The binder covers a surface of TIFA (TRAF-interacting protein with FHA domain-containing protein A) made of several strands, neighbouring loops and a short helical stretch. The binder is a 69-residue helical miniprotein. All structures and binding effects here are model predictions, and experiments might show otherwise.

Target: MTSFEDADTEETVTCLQMTVYHPGHLQCGIFQSISFNREKLPSSEVVKFGRNSNICHYTFQDKQVSRVQFSLQLFKKFNSSVLSFEIKNMSKKTNLIVDSRELGYLNKMDLPYRCMVRFGEYQFLMEKEDGESLEFFETQFILSPRSLLQENNWPPHRPIPEYGTYSLCSSQNSSPTEMDENES

Starting binder: SEWSEFEDWTDDQLIQWLRILLKQLKQVRKSRSRRSRRIAAEFTEQIDFISRVLRRRGMGPVVRRALGQ

Modelled complex:
Amino acid sequence: MTSFEDADTEETVTCLQMTVYHPGHLQCGIFQSISFNREKLPSSEVVKFGRNSNICHYTFQDKQVSRVQFSLQLFKKFNSSVLSFEIKNMSKKTNLIVDSRELGYLNKMDLPYRCMVRFGEYQFLMEKEDGESLEFFETQFILSPRSLLQENNWPPHRPIPEYGTYSLCSSQNSSPTEMDENES
Amino acid sequence: SEWSEFEDWTDDQLIQWLRILLKQLKQVRKSRSRRSRRIAAEFTEQIDFISRVLRRRGMGPVVRRALGQ
């Protein structure tokens, strides 16, 4: 029932903004279940992302996504006054790629303030804004109409391309297999 | 232009994306943060661009309906 005011009576909360792209974003309604509301959650909650709407806080209507694909959990680092996020791959079918690091099943890492998280054809640009509260945090989704990768992963300069360079205009075609470890 | 890729999208794709943008814009405007204002401005630019494309294709009534005009 609490009404929030624009006054100094409330602590600021950490916010994780997630800008999301998938090449099929206009097809099949894969993001149909995603709310664009700024959602406030207790910091003790483990936030799950996946296909299973009974288990996951954020659900993607896509059979190529595992029932639980990855999770986020908040923690406070030693000697820190702000919350940090830990990301964990919950899928046996696909690796979770965080910038240049690849996470296998149940592997985890601290989430950088700004990073690209990828699995299959999904791209999440994750951006954290610190807050004062250690008890709550917020999430917010934004859909992108275009790939987030083309700005960040091209070769360092534009002489005649180095051999081994690949065009990102093509679909990567790295879809995971249909089998999903969390399927019952 | 920055959004020129939309000129290659189908009418259905543009209409679908326009509706998504309007829904997102409504939610983002609930926050007064600098980041939220920047995002709202970007959504507005996309909406304006898509609206112009659709009108050039003879879809003016559809745009008016989507925008609540």
């Amino acid at each position: 029932m609490t009404s929030f005011e624009d006054a100094d009576t409330e602590e600021t909360v950490t916010c994780l903004q997630m800008t999301v792209y998938h090449p099929g974003h206009l097809q099949c309604g894969i993001f149909q279940s995603i709310s664009f509301n700024r959602e406030k959650l207790p910091s003790s909650e483990v936030v799950k992302f996946g296909r299973n709407s009974n288990i996951c806080h954020y659900t993607f209507q896509d059979k190529q996504v595992s029932r639980v694909q990855f999770s986020l959990q908040l923690f406070k680092k030693f000697n820190s006054s702000v919350l940090s996020f830990e990301i964990k791959n919950m899928s046996k079918k696909t690796n979770l790629i965080v910038d240049s690091r690849e996470l296998g099943y149940l592997n985890k890492m601290d989430l950088p303030y700004r990073c690209m998280v990828r699995f299959g054809e999904y791209q999440f640009l994750m951006e954290k804004e610190d807050g004062e509260s250690l008890e709550f945090f917020e999430t917010q989704f934004i859909l992108s109409p275009r790939s987030l990768l083309q700005e960040n992963n091209w070769p360092p300069h534009r002489p005649i391309p180095e051999y081994g360079t690949y065009s990102l205009c093509s679909s990567q075609n790295s879809s995971p297999t249909e089998m999903d470890e969390n399927e019952s | 232009s920055e959004w020129s890729e939309f000129e290659d999208w189908t009418d259905d794709q543009l209409i679908q994306w326009l509706r998504i943008l309007l829904k997102q814009l409504k939610q983002v405007r609930k926050s007064r943060s600098r980041r939220s204002r920047r995002i709202a401005a970007e959504f507005t630019e996309q909406i304006d661009f898509i609206s112009r494309v659709l009108r050039r294709r003879g879809m003016g009534p559809v745009v008016r309906r989507a925008l609540g005009q």

Each mutant is compared with the baseline, the best design so far. Residues are the binder's unless marked as the target's.

## Mutant 1

E5 forms a salt bridge with target R146, and R35 with target E129. Is E5R/R35E likely to make the binder stickier?

Result: No, likely far less sticky. No reliable binding pose emerges, probably because both reversals bring like charges together.

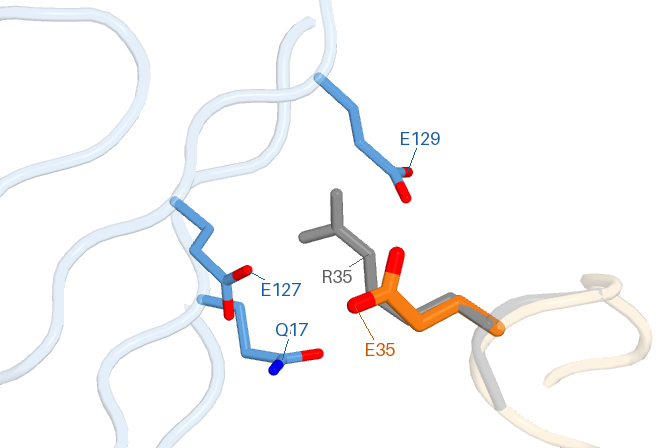
R35E overlaid on the baseline pose near target Q17, E127 and E129, with the old side chain gray, the new orange and the target blue. In every panel, a dashed line is a polar contact in that particular model; a bond that most other predictions lack is treated as absent in the text.

## Mutant 2

In helix 2, Q13 rests on target L26, while Q24 touches target F36 and I142 and hydrogen-bonds to the target L143 backbone. Does Q13L/Q24I help, hurt or do neither?

Result: It hurts badly in the prediction, leaving placement uncertain. Isoleucine cannot make that side-chain hydrogen bond, a possible cause.

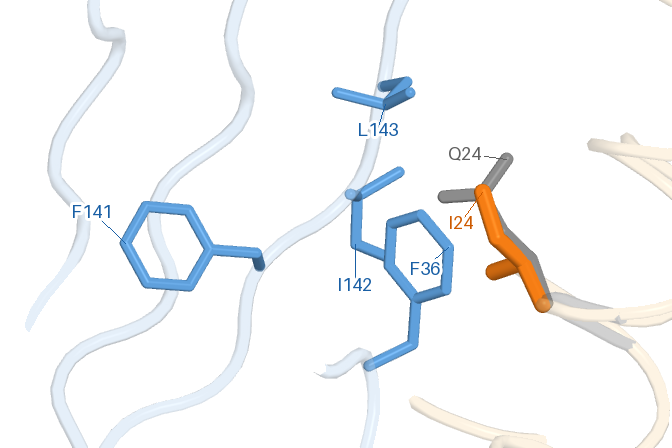
Q24I overlaid on the baseline pose near target F36, I142 and L143.

## Mutant 3

The E2 backbone hydrogen-bonds to target R146, and I20 grazes target L26 and L143. Does E2R/I20W compromise binding?

Result: Yes, predicted binding is severely compromised, with no convincing pose. Arginine may repel target R146, or tryptophan may crowd the interface.

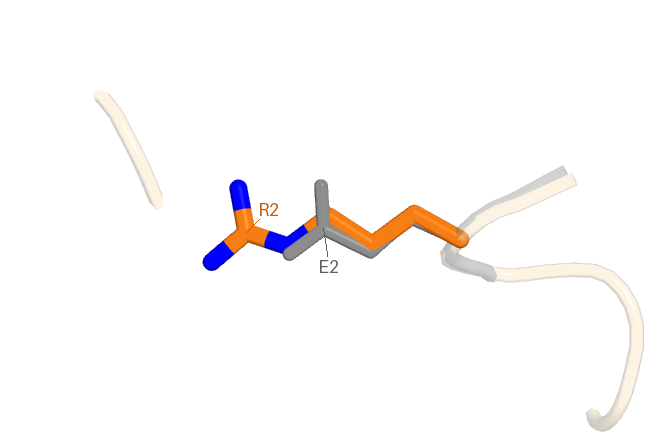
E2R overlaid on the baseline pose, with no target residue near enough to draw.

## Mutant 4

E2 contacts target R146 through its backbone, and R35, in helix 3, pairs with target E129. Does E2D/R35L improve binding?

Result: Yes, predicted binding improves, and this becomes the baseline. D2 keeps the backbone bond. L35 lies against target Q17, E127 and E129, hydrogen-bonding to the last through its backbone. Q27, S33 and S36 also gain hydrogen bonds. Leucine may seat this region more snugly, though neither substitution is tested alone.

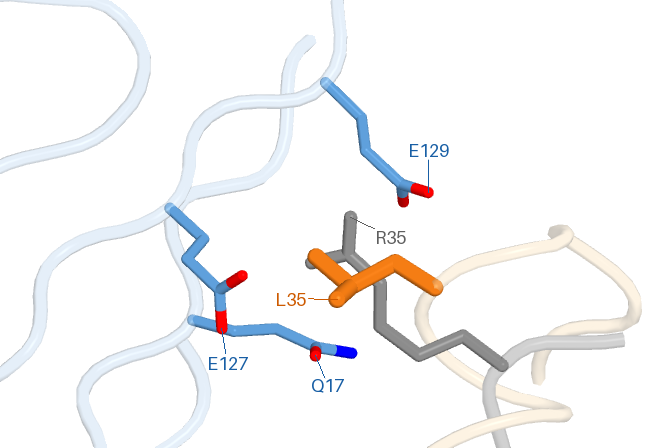
R35L with target Q17, E127 and E129.

## Mutant 5

Q16 now skims target L26, and loop residue S33 hydrogen-bonds to target E129. What is Q16E/S33P likely to do to binding?

Result: Likely diminish it greatly. Neither new residue holds a contact, and L35 leaves target E127, although R34 pairs with target E129. Proline donates no hydrogen bond and may distort the loop.

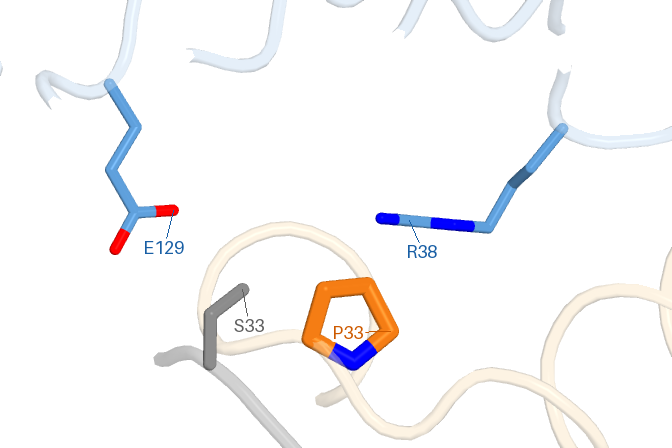
S33P with target R38 and E129.

## Mutant 6

W17 spans target H25, L26 and L143 through P145, while S33 bonds to target E129. Does W17F/S33G damage binding?

Result: It does; modelled binding suffers heavily. F17 reaches only target L143 and P145, and G33 scarcely meets target E129. The smaller ring and missing hydroxyl could both contribute.

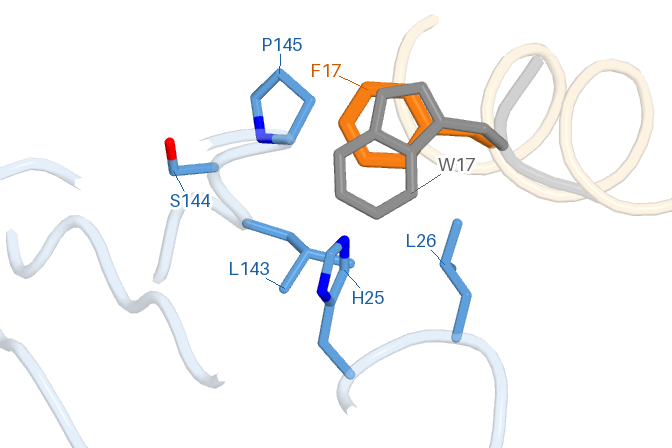
W17F with target H25, L26, L143, S144 and P145.

## Mutant 7

L35 sits against target Q17, E127 and E129, and S36 hydrogen-bonds to target Q17. Is L35G/S36E likely to make the binder stickier?

Result: No, likely much less sticky. E36 gains a salt bridge with target R38, but G35 loses contact. Glycine removes the packing side chain and may loosen helix 3.

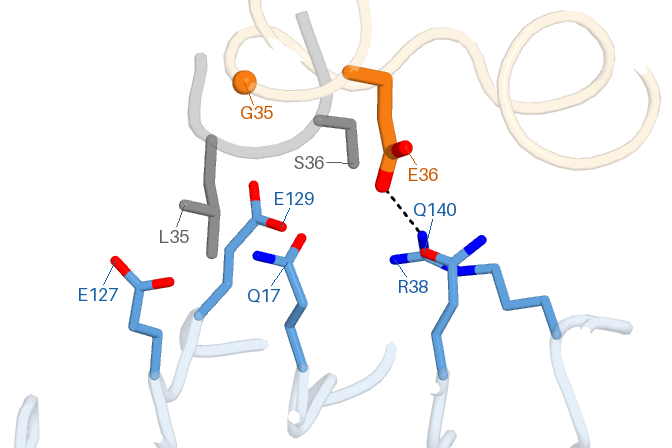
L35G/S36E with target Q17, R38, E127 and E129.

## Mutant 8

The D2 backbone bonds to target R146, and binder R38 forms a salt bridge with target E127. How would you rate D2E/R38Q?

Result: It is predicted to hurt greatly, and no dependable pose remains. The starting design tolerated E2, so the lost charge at position 38 is the likelier cause.

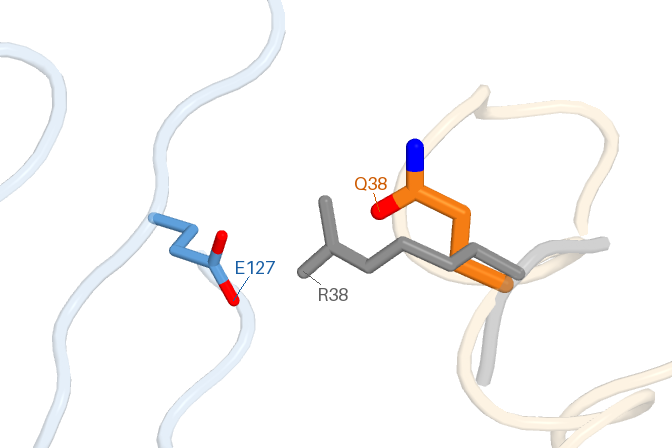
Binder R38Q overlaid on the baseline pose near target E127.

## Mutant 9

I39 and F43, in helix 3, both lean on target I142. Does I39K/F43L compromise binding?

Result: No, predicted binding is about the same, and the baseline stays. K39 still touches target I142 and adds a hydrogen bond to target T19, perhaps offsetting the fainter contact from L43.

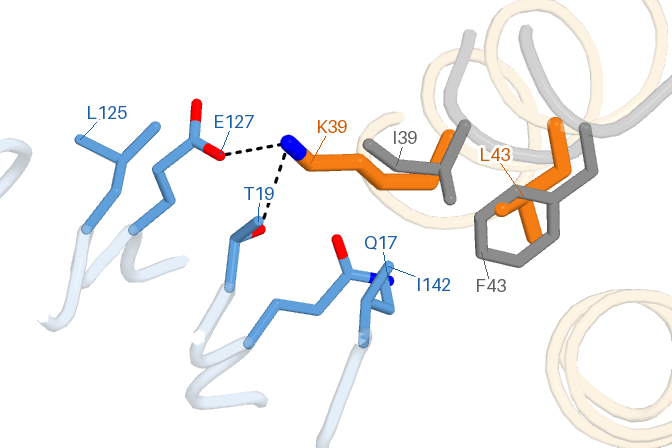
I39K/F43L with target T19 and I142.

## Mutant 10

W3 lies against target R146, and R34 brushes target E129. Does W3F/R34I improve binding?

Result: No, it makes predicted binding far worse. F3 and I34 make much the same contacts as before, so these do not explain the drop.

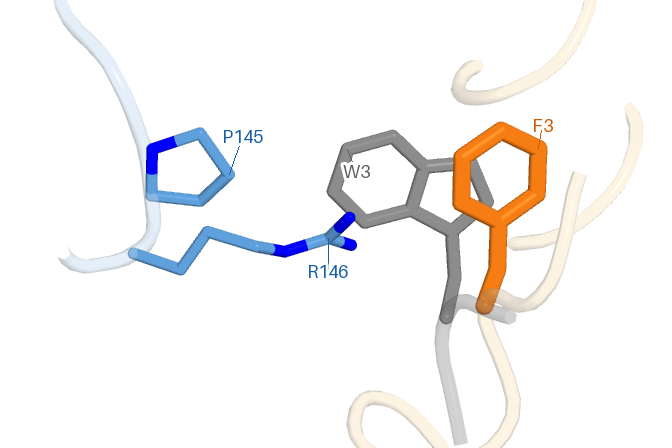
W3F with target P145 and R146.

## Mutant 11

Loop residue W9 covers target L26 and P145, and Q46 grazes target P145. What is W9F/Q46V likely to do?

Result: Likely diminish binding sharply. Neither replacement keeps a contact, and I20 slips off target F36 and L143. Phenylalanine may be too small to bridge the patch.

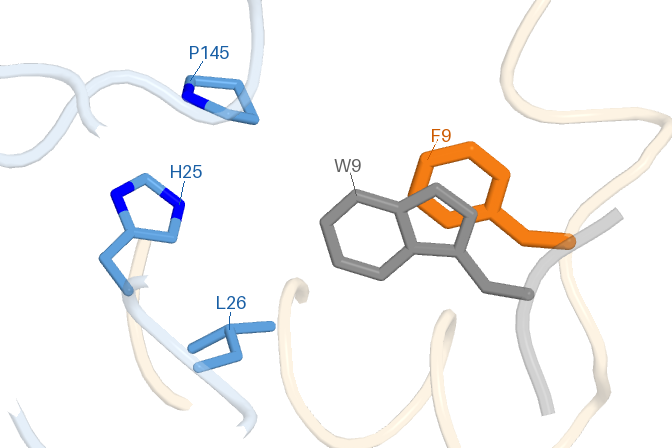
W9F with target H25, L26 and P145.

## Mutant 12

Q24 and Q27 both touch target F36. Q24 hydrogen-bonds to the target L143 backbone, and Q27 to target N37 and the target R38 backbone. Does Q24F/Q27Y damage binding?

Result: It does; predicted binding suffers severely, with no trustworthy pose. The rings may be too bulky, and F24 lacks a hydrogen-bonding side chain.

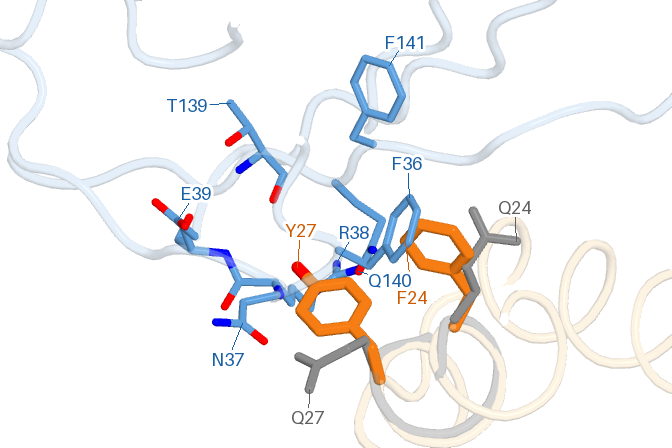
Q24F/Q27Y overlaid on the baseline pose near target F36, N37 and R38.

## Mutant 13

F6, in helix 1, rests on target P145, and Q24 bonds to the target L143 backbone. Is F6D/Q24E likely to make the binder stickier?

Result: No, likely far less sticky, and the model cannot place it confidently. Both substitutions put charge against nonpolar surface, which is probably costly.

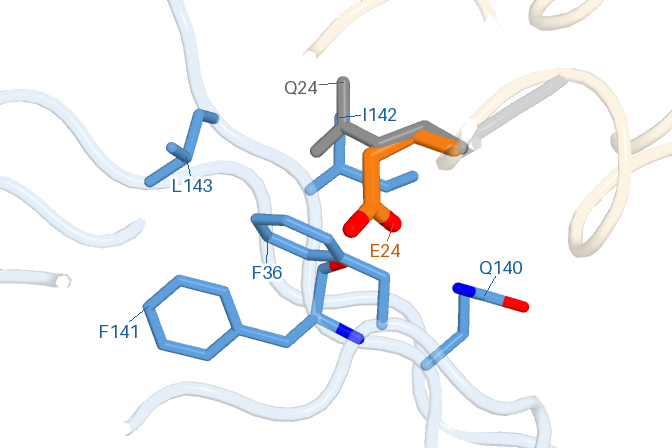
Q24E overlaid on the baseline pose near target F36, I142 and L143.

## Mutant 14

W3 and E5 both lie against target R146, E5 with a salt bridge. Does W3Q/E5Q help, hurt or do neither?

Result: It hurts predicted binding greatly. Q3 hydrogen-bonds to target R146, but Q5 hardly reaches it. Neutral amides seem poor replacements for a ring and a negative charge beside arginine.

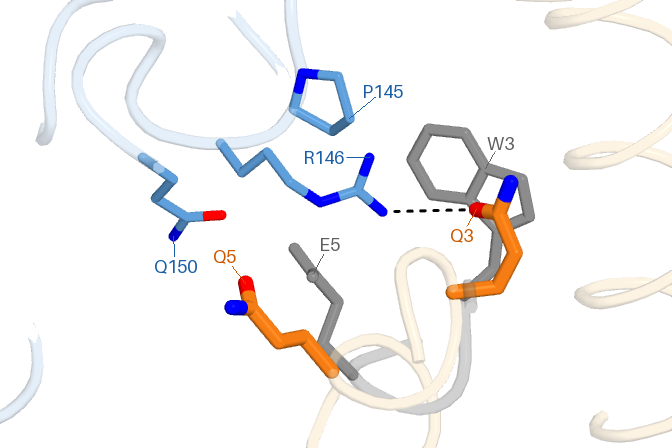
W3Q/E5Q with target P145, R146 and Q150.

## Mutant 15

Q27 touches target F36 and hydrogen-bonds to target N37 and R38, while I39 rests on target I142. Does Q27A/I39A compromise binding?

Result: It doesn't; predicted binding strengthens, making this the baseline. A27 touches only target F36, and A39 grazes target Q17 and I142. Q16 gains a hydrogen bond to the target L26 backbone, and S36 switches from target Q17 to target R38. Smaller side chains may let the helices settle better, though the contacts give no clear explanation.

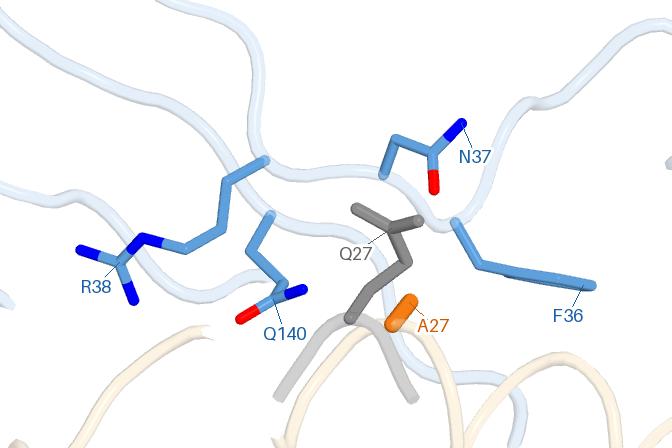
Q27A with target F36, N37 and R38.

## Mutant 16

W9 covers target L26 and P145, with Q46 just reaching the latter. Does W9M/Q46L improve binding?

Result: No, it makes predicted binding worse. L46 finds target W154, but M9 only skims target P145, and Q16 loses its hydrogen bond. Like phenylalanine, methionine may not cover enough surface.

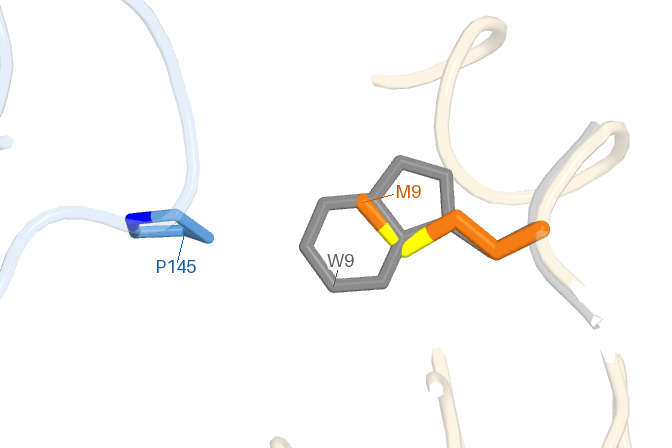
W9M near target P145, with the baseline binder overlaid on the new pose.

## Mutant 17

E5 pairs with target R146, and F6 sits on target P145. What is E5N/F6W likely to do?

Result: Likely diminish binding greatly. The pose shifts, W6 meets target W154, and both N5 and the D2 backbone let go of target R146. The lost charge or the larger ring could be responsible.

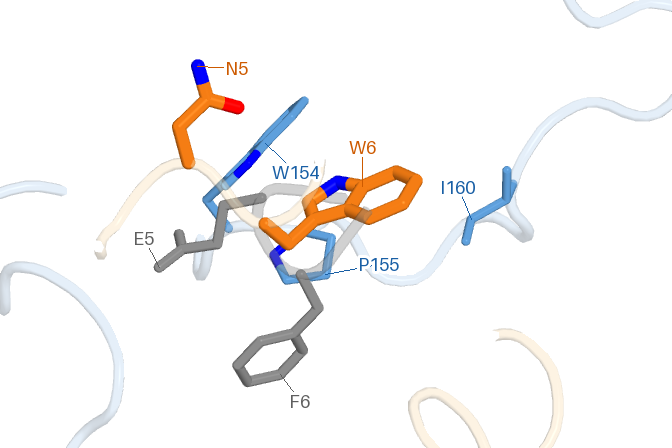
E5N/F6W near target W154, P155 and I160, with the baseline binder overlaid on the new pose.

## What the target wants

The best design is mutant 15, carrying E2D/Q27A/R35L/I39A. It is predicted to bind far better than the start, with a confidently modelled interface.

Final binder: SDWSEFEDWTDDQLIQWLRILLKQLKAVRKSRSRLSRRAAAEFTEQIDFISRVLRRRGMGPVVRRALGQ

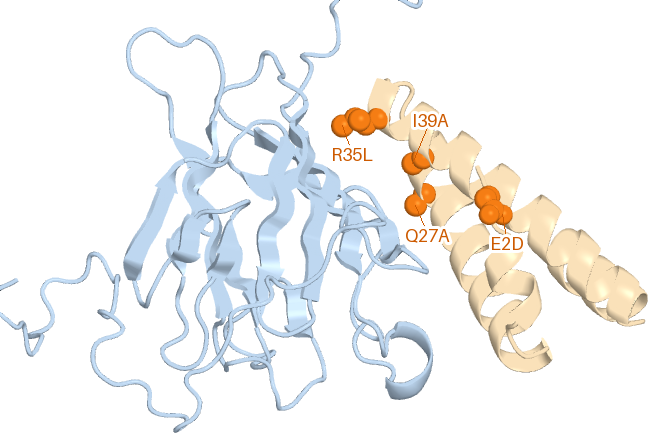
The final complex, with the target pale blue, the binder pale orange and side chains differing from the start as orange spheres.

Because substitutions came in pairs, preferences at single positions remain inferences. The predictions favor aromatic cover over target L26 and L143 through P145, supplied by F6, W9 and W17, with W3 and acidic E5 beside target R146. They also favor glutamine at 24, whose amide can bond to the target L143 backbone.

Near target E127 and E129, the favored arrangement is serine at 33 for hydrogen bonding, leucine at 35 for packing, and arginine at 38. Alanine suffices at 27, against target F36, and position 39 accepts varied side chains.

The predictions argue against replacing the interface tryptophans, removing the charge at 5 or 38, changing Q24, and putting glycine or proline at 33 or glycine at 35.